Scientist: How does a binder grip a site that mixes oily helical side chains with acidic residues and loop backbone? Burying the first is favorable, but the others need new partners once water is pushed aside. The target is a polymerase beta nucleotidyltransferase domain-containing protein from Euryarchaeota, possibly just one domain of it, and the binder is a nanobody.

Target: MAECRQDLILDHFREILPSIRAILLFGSRSMGYAAPESDIDLCLILNDGADRTAVYERMLLAPEGYDIVVYDEIPWYLRGGILERHCIVYAEDPGDLDFWLYKQRRIWSDMKPRQQKASAGDLLRRIGHS

Starting nanobody: QVQLVESGGGLVQAGGSLRLSCAASGSDISLNNMGWYRQAPGKQRELVAAIVNGVIENYADSVKGRFTLSRDNAKNTVYLQMNSLKPEDTAVYYCNVRERKLYWGQGTQVTVSS

The two are predicted to dock like this:
């Protein structure tokens, strides 16, 4: 799991961290060669019972160049890309996040074969073999 | 360059209604996060309502059930319908839009008399 702590990003979300399970950086900046004026693409993974109004206000007020999405509000093709390539800016509980991401990757992996007819081995993986 | 022009403010008696408009140019509001804020004299600017990632139901508790946010994408305009107005709603109302950065309008005065 790649970490990429960025104190400026954390400072922006400080007051609402109780609502946040994790902050992931994705897109070109997660790859380590982004130009200085590139967007900062952030994905928020929220806790159950999050204060979504406060979260949305922080998203609206974000510094220039920030693009922020909430994981459970975006389509699966975007979730898939984020799951495959990101770095972790913040995690409330890193061990919980690792397991949570693992489960999400399994779900995403099952979706990809549906665009290319699934094999018998893929079916067995879906029903509990990993 | 993004520009926002608010209109529709004015003087109204308590219990009355007003509809604020925020016309945008240089930004497609259907693609961007937007909000209405207000600032009363001597108070900090506060969120009233926001549209973030298509979720319109981001209202401050003090205005829930009385204010309604909507968009007309063909006119590139956001509206704030304000019903059951109270003297506490007296403020300058600002709209904003999030492109790469946050752009603010000039504000429109709403005054609610008892």
């Amino acid at each position: 799991m790649a970490e990429c702590r960025q104190d400026l990003i954390l400072d922006h979300f400080r007051e609402i961290l109780p609502s946040i399970r994790a902050i992931l950086l994705f897109g070109s900046r997660s790859m380590g060669y982004a130009a200085p004026e590139s967007d900062i693409d952030l994905c928020l993974i929220l806790n159950d019972g999050a204060d979504r109004t406060a979260v949305y206000e922080r998203m609206l007020l974000a510094p220039e160049g920030y693009d922020i999405v909430v994981y459970d509000e975006i389509p699966w093709y975007l979730r898939g890309g984020i799951l495959e390539r990101h770095c972790i800016v913040y995690a409330e509980d890193p061990g919980d996040l690792d397991f949570w991401l693992y489960k999400q990757r399994r779900i995403w992996s099952d979706m990809k074969p549906r665009q290319q007819k699934a094999s018998a081995g893929d079916l067995l993986r879906r029903i509990g073999h990993s | 360059q993004v520009q926002l022009v608010e209109s529709g403010g004015g003087l109204v008696q308590a219990g009355g209604s007003l509809r604020l408009s925020c016309a945008a140019s240089g930004s497609d509001i259907s693609l961007n996060n937007m909000g209405w804020y207000r600032q009363a004299p001597g108070k900090q600017r506060e969120l009233v309502a926001a549209i973030v990632n298509g979720v319109i139901e981001n209202y401050a508790d003090s205005v829930k059930g009385r204010f309604t946010l909507s968009r007309d994408n063909a006119k590139n305009t956001v509206y704030l319908q304000m019903n059951s107005l109270k003297p506490e709603d007296t403020a300058v109302y600002y709209c904003n839009v999030r492109e790469r950065k946050l752009y603010w309008g000039q504000g429109t005065q709403v005054t609610v008399s008892s």

Colleague: Every structure and binding outcome here comes from computation, not measurement. Numbering runs sequentially along each chain, with no antibody scheme. Each variant is built on and compared with the reference, the best design so far.

Scientist: What does N58F do in the binder's CDR2?

Colleague: It is predicted to bind more weakly. Binder N58 lies against target Y56, and with phenylalanine there the model cannot place the nanobody reliably. A ring beside a tyrosine is chemically reasonable, so the contacts leave this unexplained.

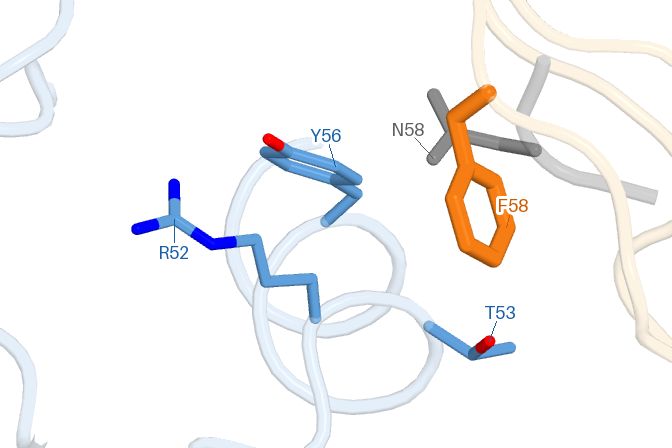
N58F near target R52, T53 and Y56, with the old side chain gray, the new one orange and target residues blue. Only one of the repeated predictions is pictured each time, with dashes for its possible hydrogen bonds; the discussion ignores those that don't recur across predictions.

Scientist: And R98N, in CDR3?

Colleague: Predicted affinity decreases sharply. Binder R98 rests on target L60 and A62 and hydrogen-bonds to the backbone of A62, P63 and Y66. The variant has no dependable binding geometry. Asparagine is probably too short to span the oily patch and reach that backbone, and it lacks the positive charge.

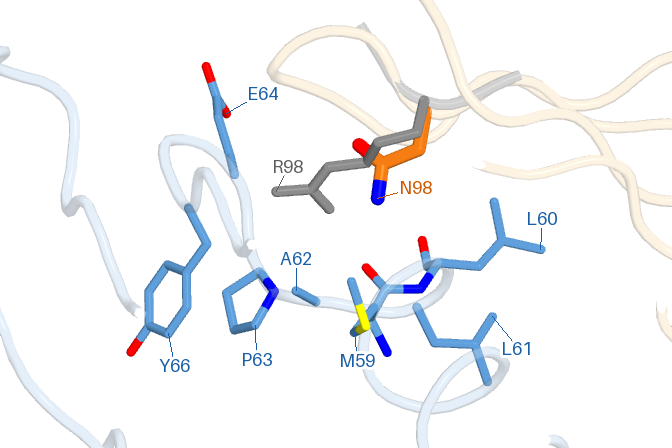
R98N on the reference's pose, near target L60, A62, P63 and Y66.

Scientist: What about M34V/R100N/K101H?

Colleague: It comes out far behind in the prediction. In the reference, binder R100 forms salt bridges with target D39 and E64 and a backbone hydrogen bond with G65. Binder K101 leans on target E64, while CDR1's M34 only grazes target L60. The variant's placement is uncertain. Removing positive charge beside acids is a plausible cause, though the replacements can't be separated.

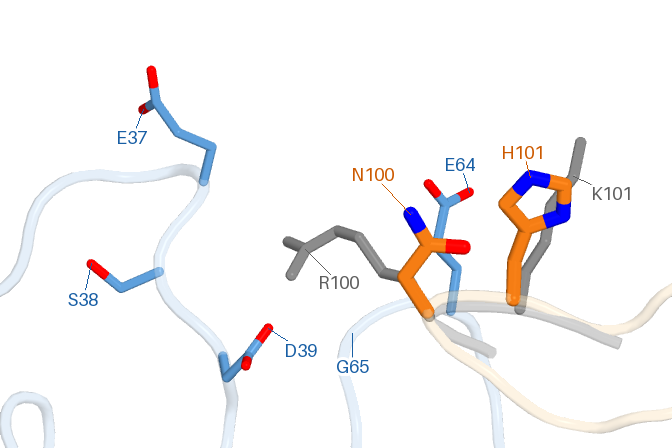
R100N/K101H on the reference's pose, near target D39, E64 and G65.

Scientist: How does N33Q/R98I/R100T fare?

Colleague: It is much less likely to bind, by the model, which finds no convincing arrangement. Binder N33, in CDR1, just brushes target L60. The likelier trouble is losing both arginines, since isoleucine's side chain cannot hydrogen-bond and threonine cannot form salt bridges.

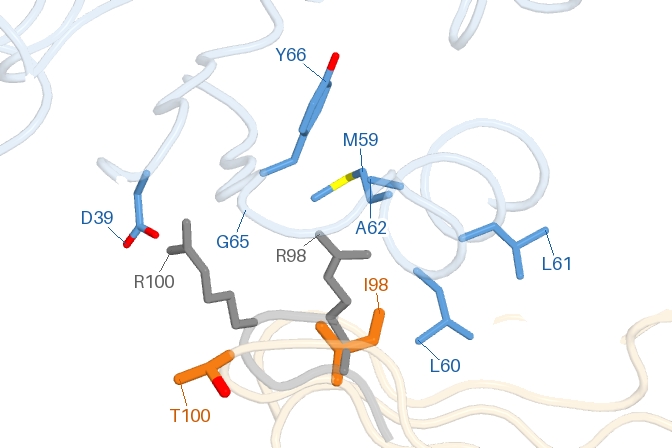
R98I/R100T on the reference's pose, near target D39, A62, G65 and Y66.

Scientist: And V52A/R98F/L102A?

Colleague: The predicted effect is strongly negative. Binder V52 in CDR2 covers target Y56 and M59, and binder L102 in CDR3 covers target L60 and L61. Alanines offer less surface, and phenylalanine cannot supply R98's hydrogen bonds. With no trustworthy complex, the blame stays shared.

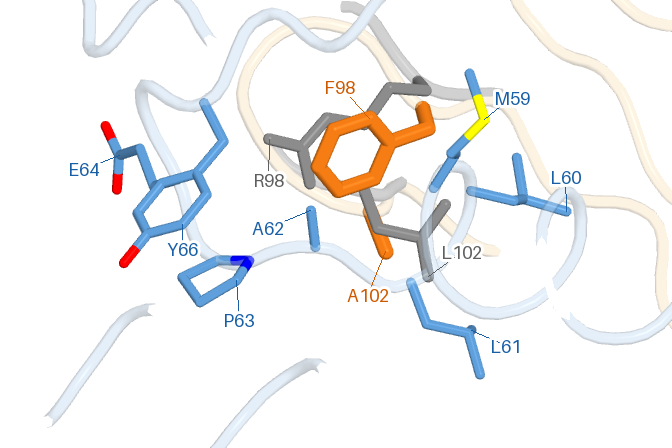
R98F/L102A on the reference's pose, near target L60, L61, A62 and Y66.

Scientist: What happens with L102T?

Colleague: Predicted affinity increases, and this becomes the reference. Binder T102 trades leucine's contacts with target L60 and L61 for a hydrogen bond to the L60 backbone. In the binder's framework, Y37 now touches target L61 and bonds to the backbone of E57 instead of its side chain, and L47 reaches target T53. Binder V52 loses target M59. A compact side chain may let this face settle differently.

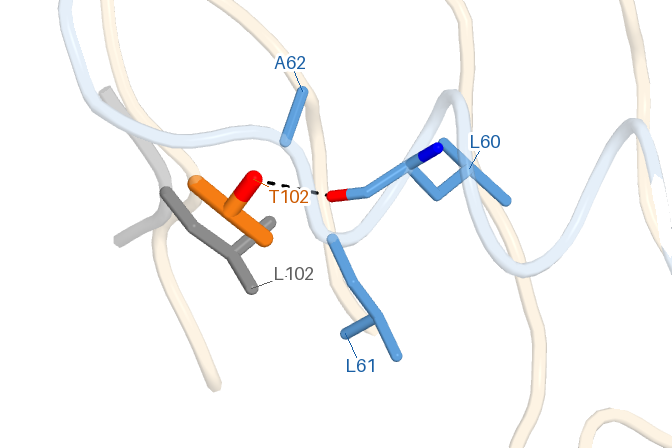
L102T beside target L60, L61 and A62.

Scientist: What about G35Q/I56L/R98H?

Colleague: This variant is predicted to bind far more weakly, and its docking is unresolved. Binder G35 in CDR1 skims target L60, and binder I56 in CDR2 sits against target E73. Glutamine might crowd the former spot, while histidine, shorter and mostly neutral, may miss the target backbone that R98 holds. Neither idea is tested separately.

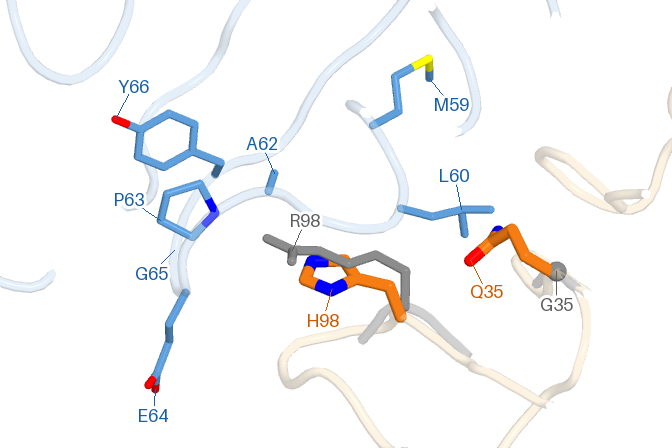
R98H/G35Q on the reference's pose, near target L60, A62, P63 and Y66.

Scientist: And N32H/R98K/T102V?

Colleague: It comes out ahead in the prediction, so all three carry forward. In CDR1, binder H32 hydrogen-bonds to the backbone of target G128, where asparagine had no lasting contact. Binder K98 keeps the bond to target Y66, drops those to A62 and P63, and lies along L60 and A62. Binder V102 swaps threonine's hydrogen bond for contact with target L61.

Elsewhere, binder N33 and L47 gain target L60, binder N53 gains target I127, and binder Y37 lets go of target E57. Lysine preserves length and charge, and valine preserves threonine's shape, which may explain why they fit, but no single replacement can take the credit.

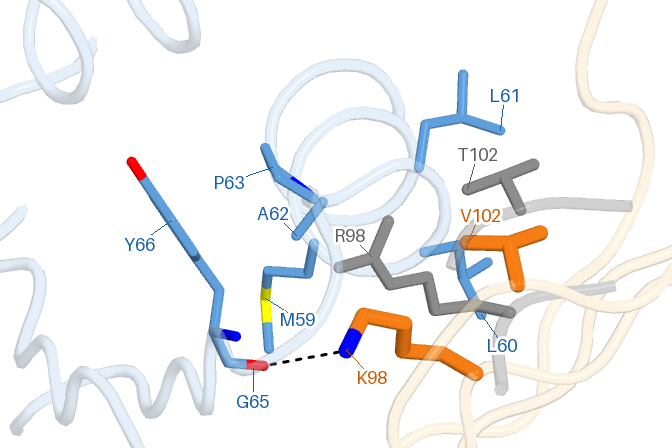
R98K/T102V near target L60, L61, A62 and Y66.

Scientist: What does L31S/G35I/R100N give?

Colleague: A large decrease in predicted affinity, with no clear placement. In this reference, binder L31 in CDR1 shares a backbone hydrogen bond with target G128, and binder R100 also bonds to the backbone of target E37. Asparagine gives up R100's charge and reach, and isoleucine adds bulk near target L60. Any of the three could contribute.

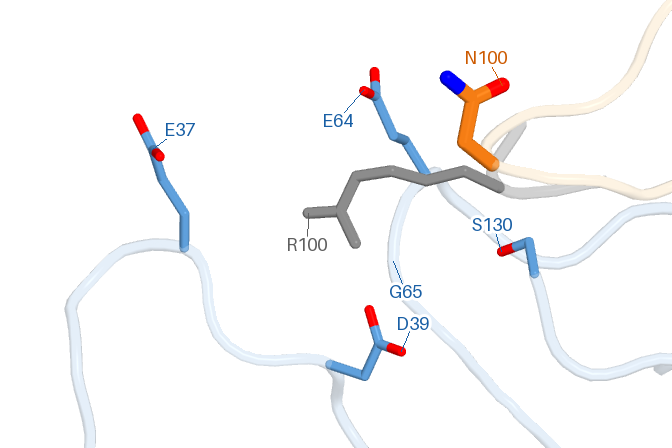
R100N on the reference's pose, near target E37, D39, E64 and G65.

Scientist: And R100L alone?

Colleague: By the model, it is far less likely to bind. Leucine could imitate the arginine's nonpolar contact with target E64 and G65, but not its salt bridges to D39 and E64, and no reliable complex emerges. This isolates binder position 100 and suggests that the acidic loops need a charged partner.

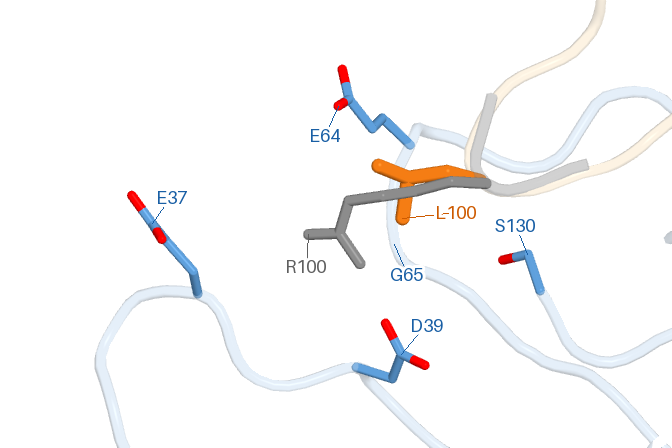
R100L on the reference's pose, near target E37, D39, E64 and G65.

Scientist: How about L31T/Y59L/K101R?

Colleague: The prediction puts it well behind. Binder T31 loses the backbone bond with target G128, and binder position 59 in CDR2 loses its faint touch on target T53. Binder R101 meets target E64 as lysine did, but R100 no longer nestles against that residue. Threonine's branching might shift the CDR1 backbone, though that is a guess.

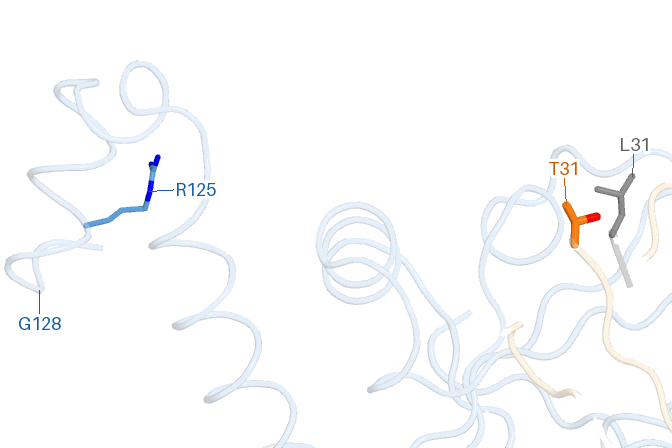
L31T near target R125 and G128.

Scientist: What about H32T/N96M/R100H?

Colleague: Here the predicted effect is large and negative. Binder T32 loses the bond to target G128, and H100 merely brushes target E64, without the salt bridges. Binder M96 in CDR3 does press on target L60, which asparagine only skimmed. The nanobody shifts: its N33 and Y37 gain hydrogen bonds to target L60 and E57, while its V52, N53 and I56 lose target Y56, I127 and E73. The gains apparently cannot replace the lost anchors.

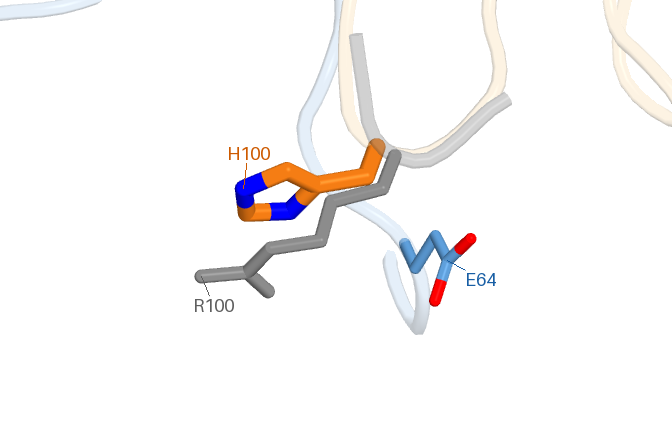
R100H near target E64, with the earlier binder laid onto the new pose.

Scientist: And D28I/I29V/N58F?

Colleague: It is predicted to bind more tightly and becomes the reference. Binder F58 gives up a hydrogen bond that asparagine now makes to target T53, but spreads across target R52, T53 and Y56. Binder N53 gains a bond to the backbone of target I68, while binder N33, L47 and K98 ease off target L60. Binder positions 28 and 29, in CDR1, have no persistent target contact before or after.

N58F alone falls behind on the starting design, so its value seems to depend on context. Either the intervening replacements position the ring better or its CDR1 companions help indirectly.

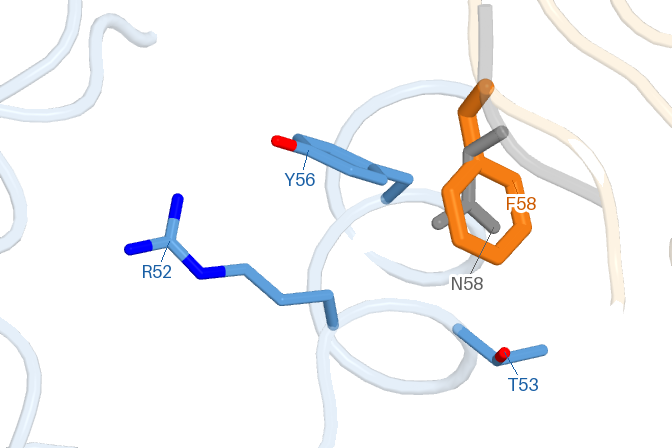
N58F beside target R52, T53 and Y56.

Scientist: What does K98G do?

Colleague: Predicted affinity drops steeply, and the model settles on no geometry. Glycine removes the side chain that touches target A62 and bonds to the Y66 backbone, and it may loosen CDR3. That again points to a long, positive residue here.

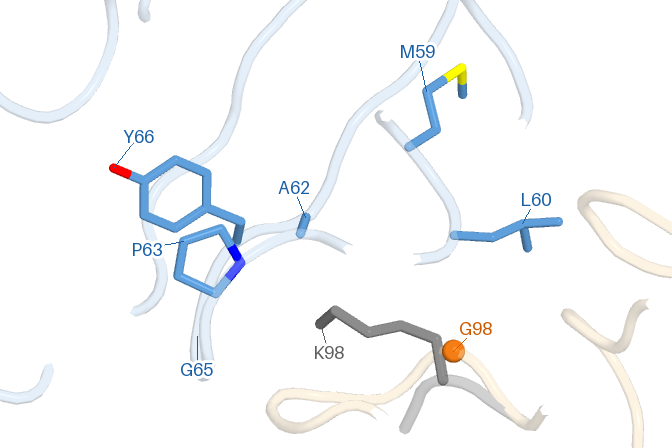
K98G on the reference's pose, near target A62, P63 and Y66.

Scientist: And I51L/V52A/V55Y, all in CDR2?

Colleague: It is predicted to bind much more weakly. Yet binder position 51 still grazes target L60, position 52 still meets target Y56, and position 55 still has no stable partner. The contacts don't account for the drop.

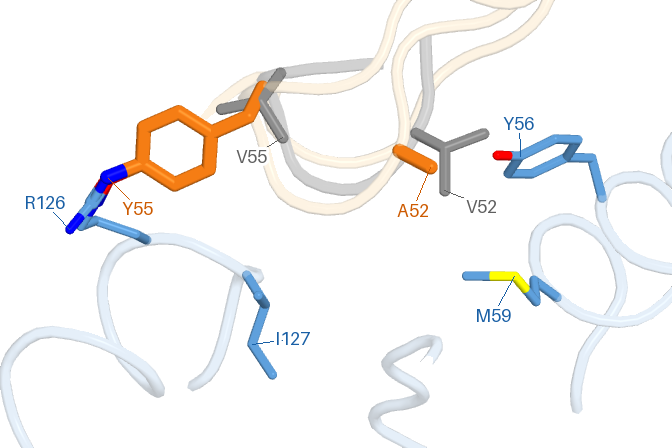
V52A/V55Y near target Y56, M59, R126 and I127.

Scientist: What about N33I?

Colleague: Binding becomes far less likely, by the model. Binder N33 has only a glancing contact with target L60, yet with isoleucine the placement becomes uncertain. Asparagine may support the loop's shape, but its target contacts alone offer no explanation.

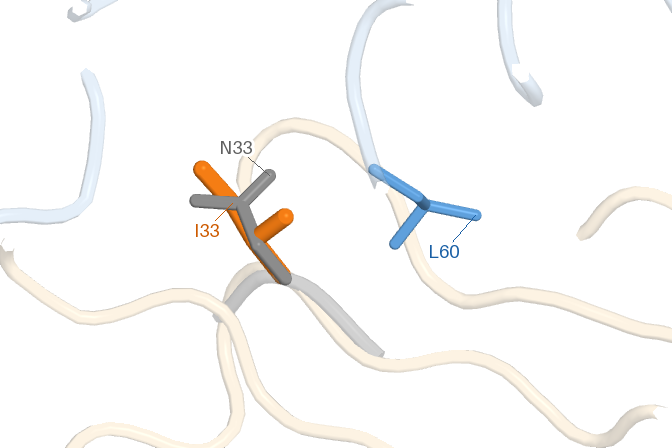
N33I on the reference's pose, near target L60.

Scientist: How does G35S/G54S/N96I fare?

Colleague: It trails far behind in the prediction. Binder S35 remains marginal at target L60, S54 in CDR2 newly skims target I127, and I96 brushes L61 but no longer L60. Binder N33 gains target L60, while binder L47 loses target Y56 and F58 loses target R52. Replacing glycines may strain the backbone and loosen the grip on the helix, though the cause isn't isolated.

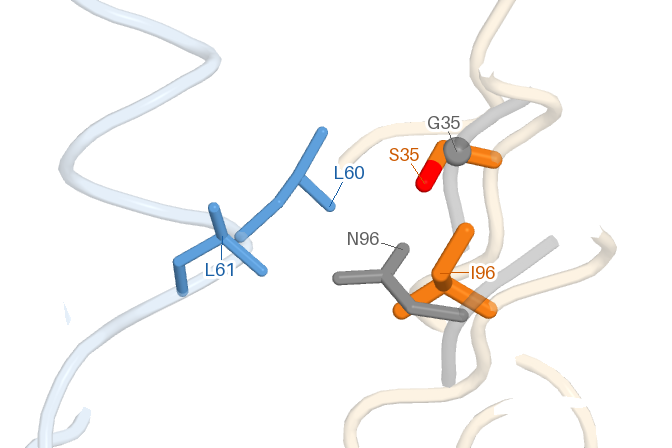
N96I/G35S near target L60 and L61.

Scientist: And V52M?

Colleague: The predicted effect is negative. Binder M52 keeps target Y56 and adds M59 and L60, and binder K98 regains L60. However, binder N53 loses its bond to the target I68 backbone. The longer side chain may nudge CDR2 out of position, so more contact need not mean a better fit.

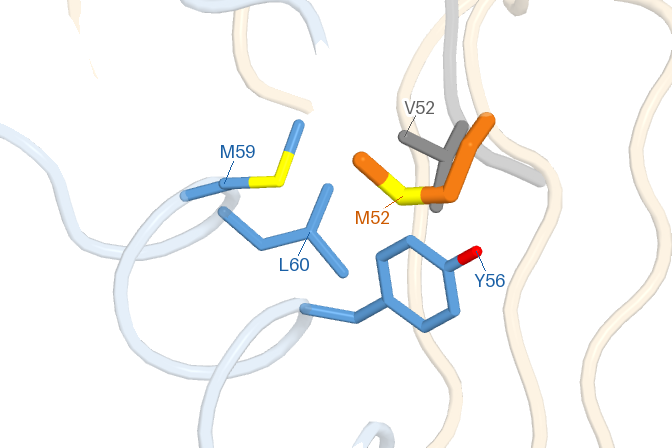
V52M beside target Y56, M59 and L60.

Scientist: Which design is best overall?

Colleague: The one carrying D28I/I29V/N32H/N58F/R98K/L102V. It is predicted to bind far more tightly than the start, with a confidently modelled interface.

Final nanobody: QVQLVESGGGLVQAGGSLRLSCAASGSIVSLHNMGWYRQAPGKQRELVAAIVNGVIEFYADSVKGRFTLSRDNAKNTVYLQMNSLKPEDTAVYYCNVKERKVYWGQGTQVTVSS

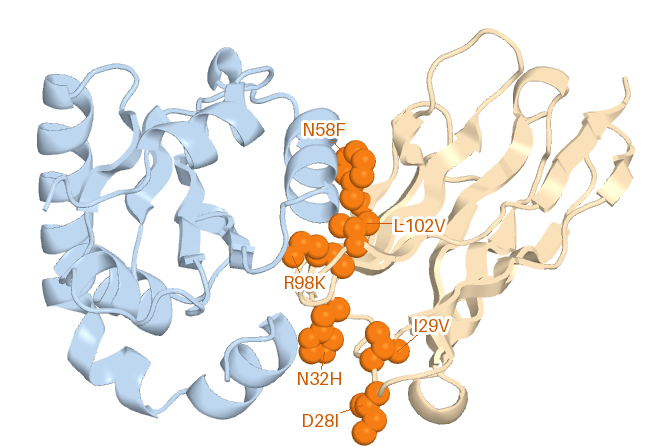
The final complex, with the target pale blue, the binder pale orange and side chains that differ from the start as orange spheres.

Scientist: So what does this target want from a binder?

Colleague: The predictions favor long, positive side chains in CDR3: arginine at binder position 100 for target D39 and E64, with K101 alongside, and lysine or arginine at 98 to reach the target Y66 backbone. They favor nonpolar cover for the helix, with binder L47 and V52 on target Y56, and a compact residue at 102, here valine, joining framework W104 at target L61. Phenylalanine at 58 suits target R52, T53 and Y56, though only in the later setting. Binder N53 holds the target I68 backbone and I127, and binder I56 meets target E73.

The predictions disfavor shortening or neutralizing binder positions 98 and 100, lengthening 52 to methionine, and putting isoleucine at 33. They also suggest caution with G35, though it is only ever replaced alongside other residues.